# A nanobody against a molybdopterin synthase sulfur carrier subunit

A tyrosine, flanked by glycine and proline in a loop, was the only aromatic residue at this site on the molybdopterin synthase sulfur carrier subunit from Candidatus Thermoplasmatota. All structures and binding effects described here were predicted, not measured.

Target sequence: MPKILLFSTLREKLGIKELQLEVEGTVLDILREMEKIGYPVGDLVLKDGKVKRGFIILVNGKNIVHLEGLSTRVGVADKVAIFPPAGGG

Starting nanobody: QVQLQESGGGLVQPGGSLRLSCIASGRISSIYAVGWFRQVPGKERTFVSGIRWIGGSTYYVNSVKGRFTISRDRAKNTVYLQMNSLKPEDTAVYYCAANYLNEPYSYWGQGTQVTVSS

Predicted complex (target, then binder):
């Protein structure tokens, strides 16, 4: 099960710092599953289907802008880390 | 450790309104958030709206923004979901659930049926 790590103000807004999901798929699939189980991370980090400016999503330490973006595949052993813009906003 | 009881469901015409209530008892003081979820027969339960117990910050899925309003009355240990401009696609069993800090939503009510039909 992939492990999802939330940092900084995302932890405070959602009340959780990490979660293991029982779903594999793209980064977008992961965000959709989190919403379904009560953690609407996508509402916080996406606008018009794109990552909001200043947010960073890493898969195993690599920024998805250097991979396949929201279509980047996430496997059972992978870690997804999500960071809000610097400055705590 | 917390018990949750929903009420306020029923049959309503499209465009109508309902107000759901969720009364909490037991281990209340450390609740982080209360959420409303809904489940259509044959589908998985999905998040609708949530509210932080202490700070009162609210969250809504896009399909209900502008139509549903979540609120809480901490003195009565109750969370409300005001549902306006109801549509047939809002038909579902609605559940309230409690979330503790760094703990997934694990405590659920028994549900209340909302049916939107002409």
């Amino acid at each position: 099960m992939p492990k999802i790590l939330l940092f900084s103000t995302l932890r405070e807004k959602l009340g959780i710092k990490e979660l293991q999901l029982e779903v594999e798929g793209t980064v977008l699939d992961i965000l959709r599953e989190m919403e379904k189980i009560g953690y609407p991370v996508g509402d916080l980090v996406l606008k018009d289907g794109k990552v909001k400016r200043g947010f960073i999503i890493l898969v195993n330490g690599k920024n998805i802008v250097h991979l396949e973006g929201l279509s980047t595949r996430v496997g059972v052993a992978d870690k997804v880390a999500i960071f809000p813009p610097a400055g705590g906003g | 450790q917390v018990q949750l009881q929903e009420s306020g469901g029923g049959l309503v015409q499209p465009g109508g309104s309902l107000r759901l209530s969720c009364i909490a008892s037991g281990r209340i003081s450390s609740i982080y958030a209360v959420g409303w979820f809904r489940q259509v027969p044959g589908k998985e339960r999905t998040f609708v709206s949530g509210i932080r117990w202490i700070g009162g910050s609210t969250y809504y899925v896009n399909s209900v923004k502008g139509r549903f309003t979540i609120s809480r009355d901490r003195a009565k240990n109750t969370v409300y979901l005001q549902m306006n401009s109801l549509k047939p696609e809002d038909t579902a069993v609605y559940y309230c659930a409690a979330n503790y800090l760094n703990e997934p939503y694990s405590y659920w009510g028994q549900g209340t049926q909302v049916t939107v039909s002409s």

Numbering runs sequentially along each chain, without an antibody scheme. That target tyrosine, Tyr39, faced the binder's CDR3, while a second target loop, around Gly15, met both CDR1 and CDR3. Each step made swaps in the parent sequence, meaning the best design so far.

## Step 1: Tyr32→Ala, Asn102→Asp, Tyr105→Asp

In CDR1, Tyr32 hydrogen-bonded to the target's Glu12 backbone and lay against Leu14 and Gly15. In CDR3, Asn102 bonded to the target backbone at Gly15 and Lys17, and Tyr105 covered Gly38 and Tyr39. Following these swaps, the binder was predicted to bind far more weakly. No reliable pose emerged, and blame could not be divided among the three.

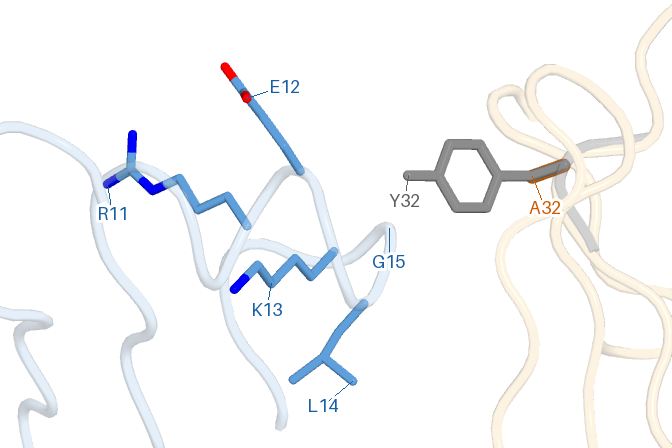
Tyr32→Ala, overlaid on the parent pose near target Arg11 to Gly15, with the old side chain gray, the new one orange and target residues blue. Dashes in these pictures mark polar contacts in a single prediction; only those that persist from model to model count as bonds in the text.

## Step 2: Arg52→Gln

Arg52, in CDR2, only grazed the target's Glu12. Against the parent sequence, this swap likely won on predicted binding, and it was carried forward. Gln52 hydrogen-bonded to the target's Lys13 backbone, suggesting that a shorter, neutral side chain reached that partner more readily.

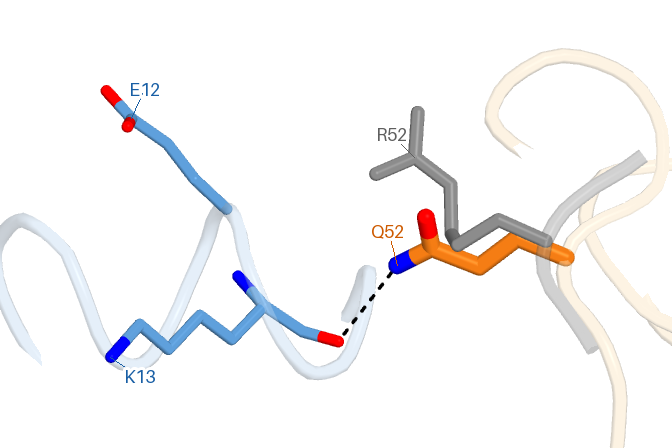
Arg52→Gln beside target Glu12 and Lys13.

## Step 3: Tyr32→Ala, Leu101→Ile, Tyr105→His

Tyr32 and CDR3's Leu101 both rested on the target's Gly15, and Tyr105 on Gly38 and Tyr39. The computed verdict was greatly reduced binding, with no dependable pose. Disturbing contacts with both target loops may have been too much.

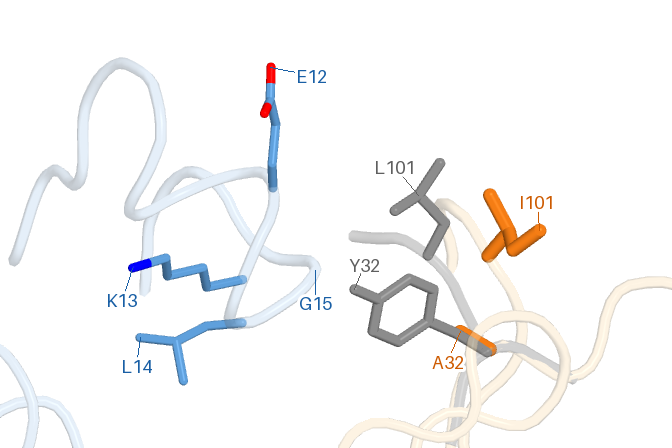
Tyr32→Ala and Leu101→Ile, overlaid on the parent pose near target Glu12 to Gly15.

## Step 4: Tyr32→Met, Tyr59→His, Asn102→Trp

Tyr32 and Asn102 held the target's Gly15 loop, while Tyr59 in CDR2 touched Pro40 and now bonded to the Lys13 backbone. These substitutions sharply reduced predicted affinity. Without a trustworthy pose, no single cause could be identified.

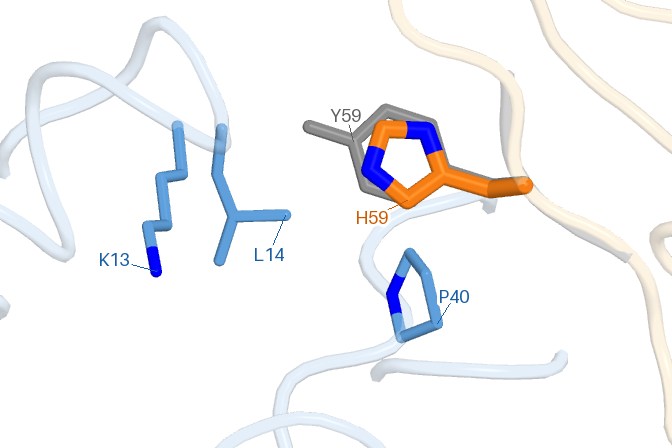
Tyr59→His, overlaid on the parent pose near target Lys13, Leu14 and Pro40.

## Step 5: Leu101→Gln

Leu101 leaned on the target's Gly15. Modelling suggested that the swap made the binder less potent than its parent. Gln101 hardly reached Gly15. Glycine leaves its backbone exposed for close packing, and glutamine probably covered it less well.

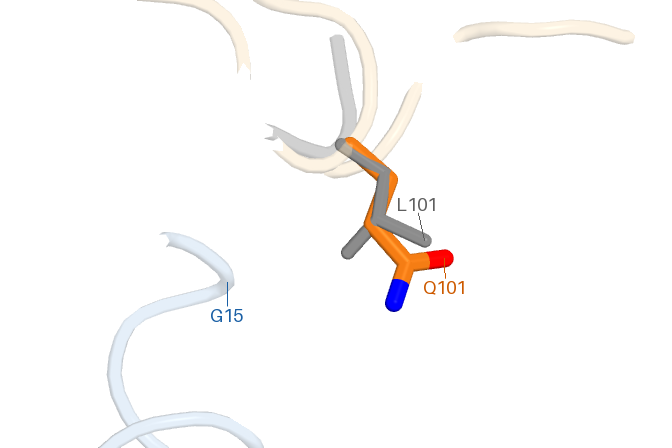
Leu101→Gln beside target Gly15.

## Step 6: Tyr32→Gly

Tyr32 supplied a hydrogen bond to the target's Glu12 and packing against Leu14 and Gly15. Following this swap, the binder was expected to bind more weakly. Gly32 made no lasting contact. The binder's Gln52 gained a bond to the Glu12 backbone, which apparently did not make up for the missing ring.

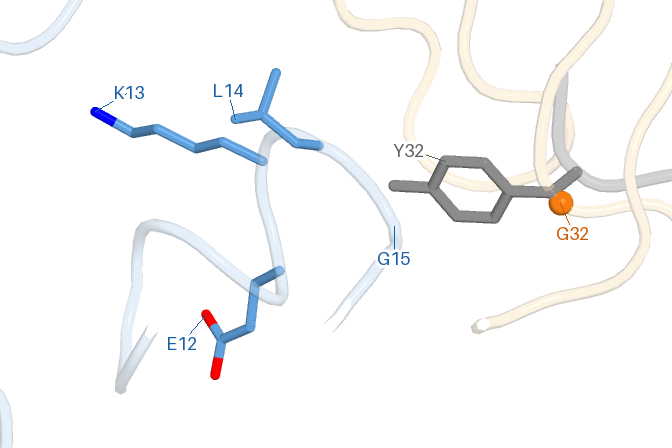
Tyr32→Gly near target Glu12 to Gly15.

## Step 7: Tyr105→His

Tyr105 lay across the target's Gly38 and Tyr39. Against the parent sequence, this swap likely lost by a wide margin on predicted binding. The model found no convincing pose, so a smaller, more polar ring seemed a poor cover for this patch.

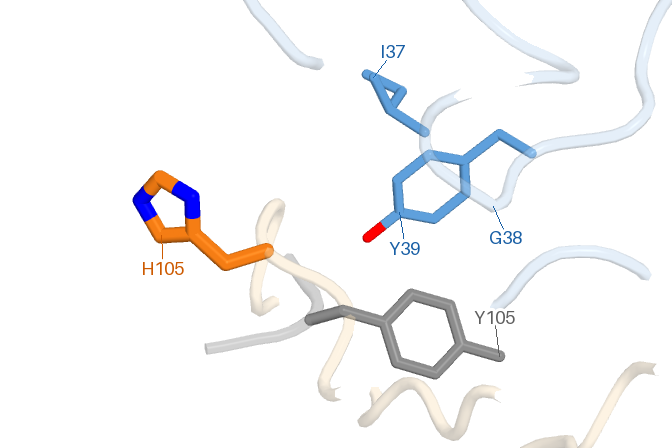
Tyr105→His near target Ile37, Gly38 and Tyr39.

## Step 8: Tyr59→Ala, Leu101→Gly, Asn102→Tyr

Tyr59 contacted the target's Lys13 and Pro40, while Leu101 and Asn102 both met Gly15. The verdict was much lower predicted binding, without a reliable pose. Two packing side chains had gone and a bulky one had arrived, and any of these changes could have contributed.

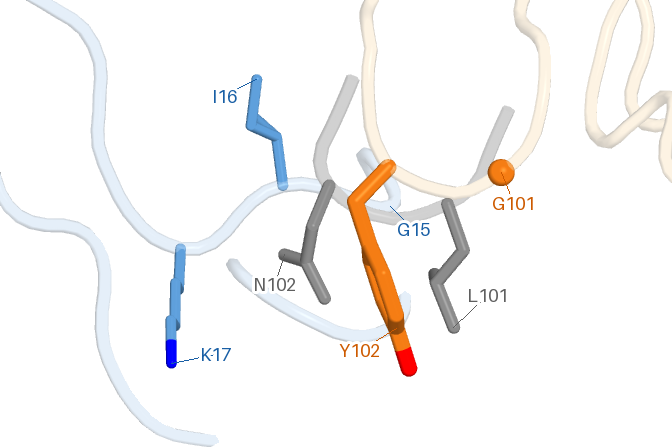
Asn102→Tyr and Leu101→Gly, overlaid on the parent pose near target Gly15, Ile16 and Lys17.

## Step 9: Tyr32→Phe

Tyr32 still bonded to the target's Glu12 backbone and sat against Leu14 and Gly15. The substitution enhanced predicted affinity and joined the parent sequence. Phe32 kept the packing without the hydrogen bond. The ring therefore seemed to be the useful part, and the hydroxyl may not have repaid the cost of shedding its water.

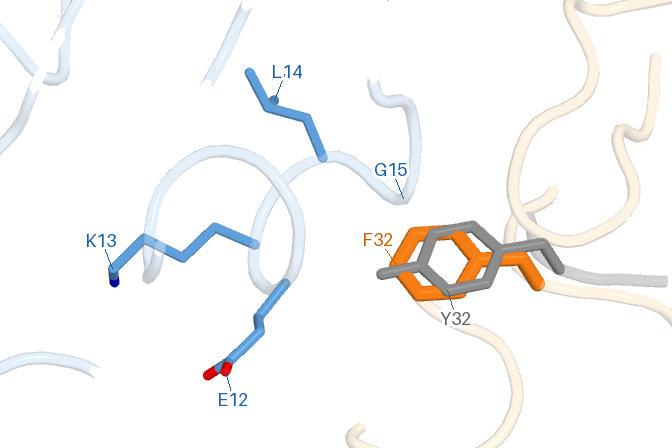
Tyr32→Phe near target Glu12 to Gly15.

## Step 10: Asn102→Leu

Asn102 made a backbone-to-backbone hydrogen bond with the target's Gly15 and touched Lys17. The swap was predicted to leave the binder far less potent, and no credible pose remained. Leucine has the same backbone groups, so asparagine's polar side chain, or the loop shape it allowed, probably mattered.

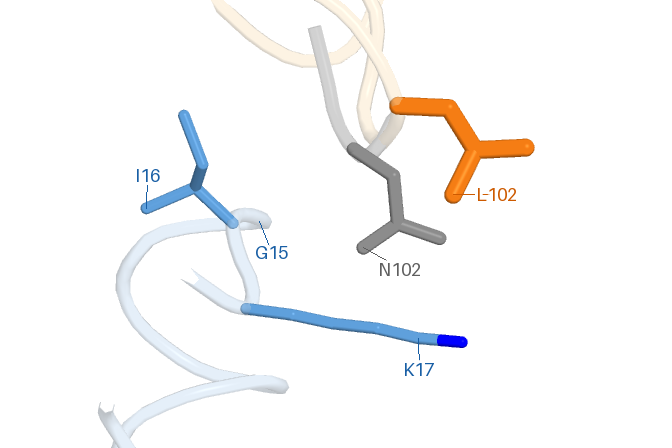
Asn102→Leu, overlaid on the parent pose near target Gly15, Ile16 and Lys17.

## Step 11: Pro104→Asp

Pro104, in CDR3, only brushed the target's Ile16 and Tyr39. Following the swap, modelled binding was much weaker, and the pose became uncertain. A negative charge beside these largely nonpolar residues was plausibly costly.

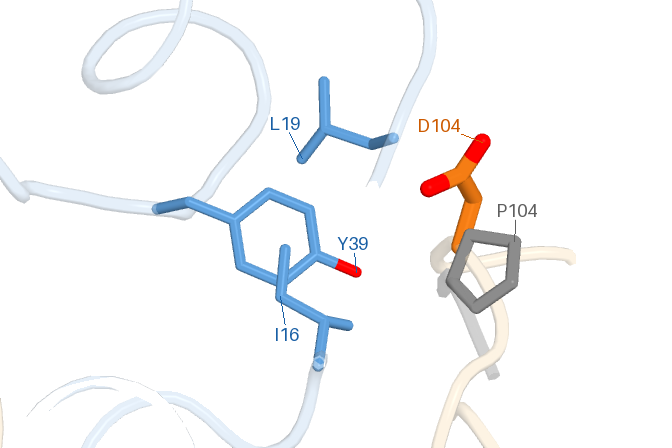
Pro104→Asp near target Ile16, Leu19 and Tyr39.

## Step 12: Phe32→Tyr, Tyr59→Thr, Tyr100→Met

Phe32 covered the target's Leu14 and Gly15, Tyr59 met Lys13 and Pro40, and CDR3's Tyr100 skimmed Gly15. Against the parent sequence, the trio likely lost heavily on predicted binding, giving no dependable pose. It undid the gain of step 9, but the other two swaps could not be judged separately.

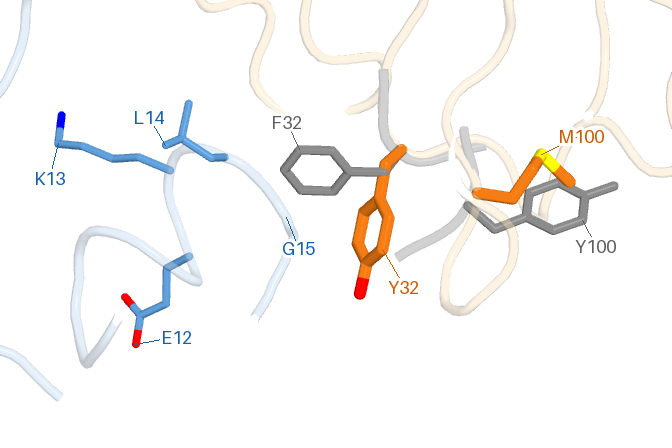
Phe32→Tyr and Tyr100→Met, overlaid on the parent pose near target Glu12 to Gly15.

## Step 13: Tyr59→Arg

Tyr59 bonded to the target's Lys13 backbone and rested on Pro40. The computed verdict was severely reduced binding. Arg59 still touched Pro40 but lost the hydrogen bond. Aromatic rings stack well against proline, and a flexible, charged chain may have been a poor substitute.

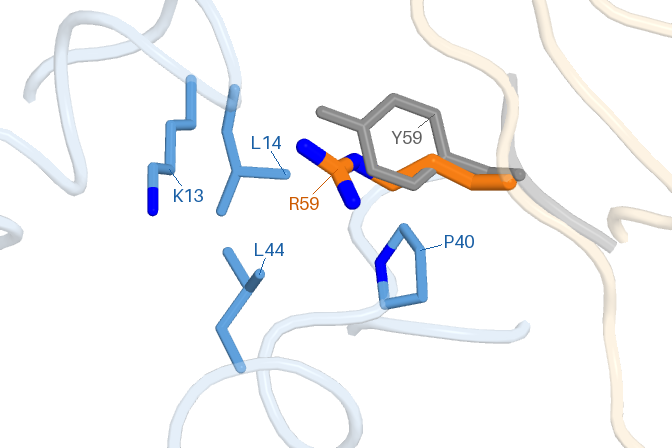
Tyr59→Arg near target Lys13, Leu14, Pro40 and Leu44.

## Step 14: Leu101→Arg, Pro104→Leu, Ser106→Asn

Within CDR3, Leu101 lay on the target's Gly15, Pro104 lightly touched Ile16 and Tyr39, and Ser106 had no consistent contact. Together, the substitutions enhanced predicted affinity, and all three were carried forward.

Arg101 kept the Gly15 contact, Leu104 settled against Tyr39, and Asn106 made no stable contact. The binder's Asn102 traded packing on the target's Lys17 for a hydrogen bond to its backbone, and the binder's Glu103 backbone bonded to Tyr39. A better-seated CDR3 was a plausible explanation, though no swap could be credited alone.

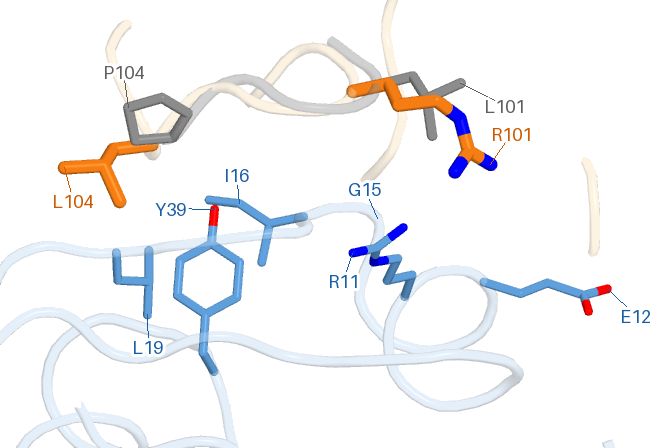
Leu101→Arg and Pro104→Leu near target Gly15, Ile16, Leu19 and Tyr39.

## Step 15: Phe32→Ala

Phe32 pressed against the target's Leu14 and Gly15. The swap was expected to render the binder far less potent, and no reliable pose was found. A methyl group presumably could not replace the ring, although the contacts did not explain why glycine had been less damaging in an earlier parent.

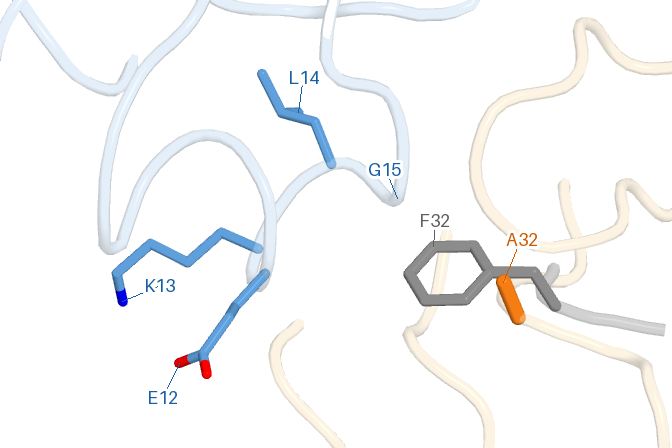
Phe32→Ala near target Glu12 to Gly15.

## Step 16: Phe32→Leu

The parent's Phe32 again covered the target's Leu14 and Gly15. Following this swap, the binder was predicted to bind much more weakly, with no convincing pose. Hydrophobicity alone seemed insufficient, and a flat ring probably fitted the exposed backbone better than a branched chain.

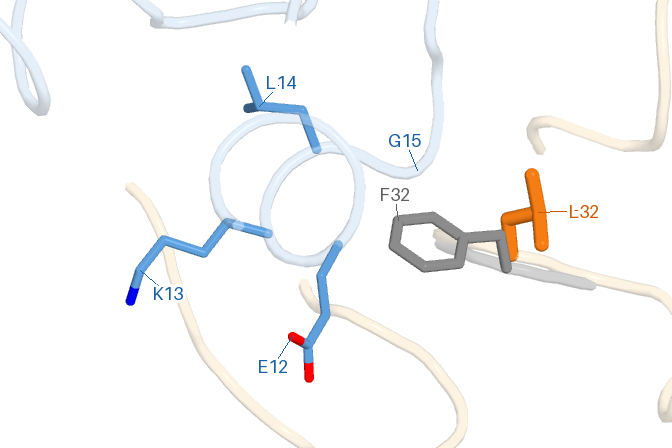
Phe32→Leu, overlaid on the parent pose near target Glu12 to Gly15.

## Step 17: Leu104→Trp

Leu104 sat against the target's Tyr39. Against the parent sequence, this swap likely lost on predicted binding. Trp104 contacted the target's Leu19 instead, suggesting that it was too bulky for the space beside Tyr39.

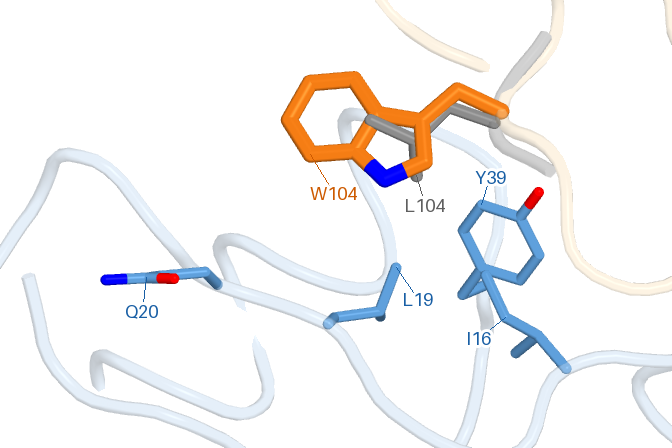
Leu104→Trp near target Ile16, Leu19, Gln20 and Tyr39.

## The final design

The best design came from step 14 and was predicted to bind far better than the starting nanobody, with a confidently modelled interface. It carried Tyr32→Phe, Arg52→Gln, Leu101→Arg, Pro104→Leu and Ser106→Asn.

Final sequence: QVQLQESGGGLVQPGGSLRLSCIASGRISSIFAVGWFRQVPGKERTFVSGIQWIGGSTYYVNSVKGRFTISRDRAKNTVYLQMNSLKPEDTAVYYCAANYRNELYNYWGQGTQVTVSS

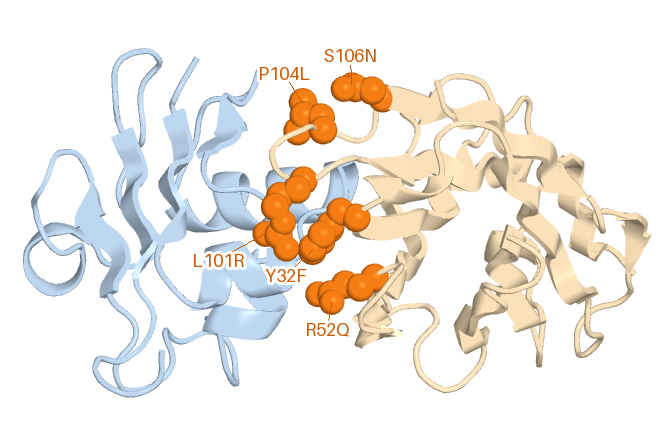
The final complex, with the target pale blue, the binder pale orange and side chains that differ from the start as orange spheres.

## What this target wants from a binder

The predictions favored covering both glycine-containing target loops. Around the target's Gly15, they favored phenylalanine at binder position 32, glutamine at 52 and asparagine at 102, combining flat packing with hydrogen bonds to exposed backbone. Leucine or arginine at 101 maintained the Gly15 contact.

Around the target's Tyr39 and Pro40, they favored tyrosines at binder positions 59 and 105 and, within a combined swap, leucine at 104. In the final model, Tyr59 also bonded to the target's Glu35 and touched Asp43. The binder's Phe37, Phe47 and Asn99 contacted the target's Lys36 to Pro40 stretch, while its Glu44 and Lys65 formed salt bridges with Lys36 and Asp43, respectively. None of those five positions was varied.

The predictions argued against nonaromatic residues at 32, arginine at 59, glutamine at 101, leucine at 102, aspartate or tryptophan at 104, and histidine at 105.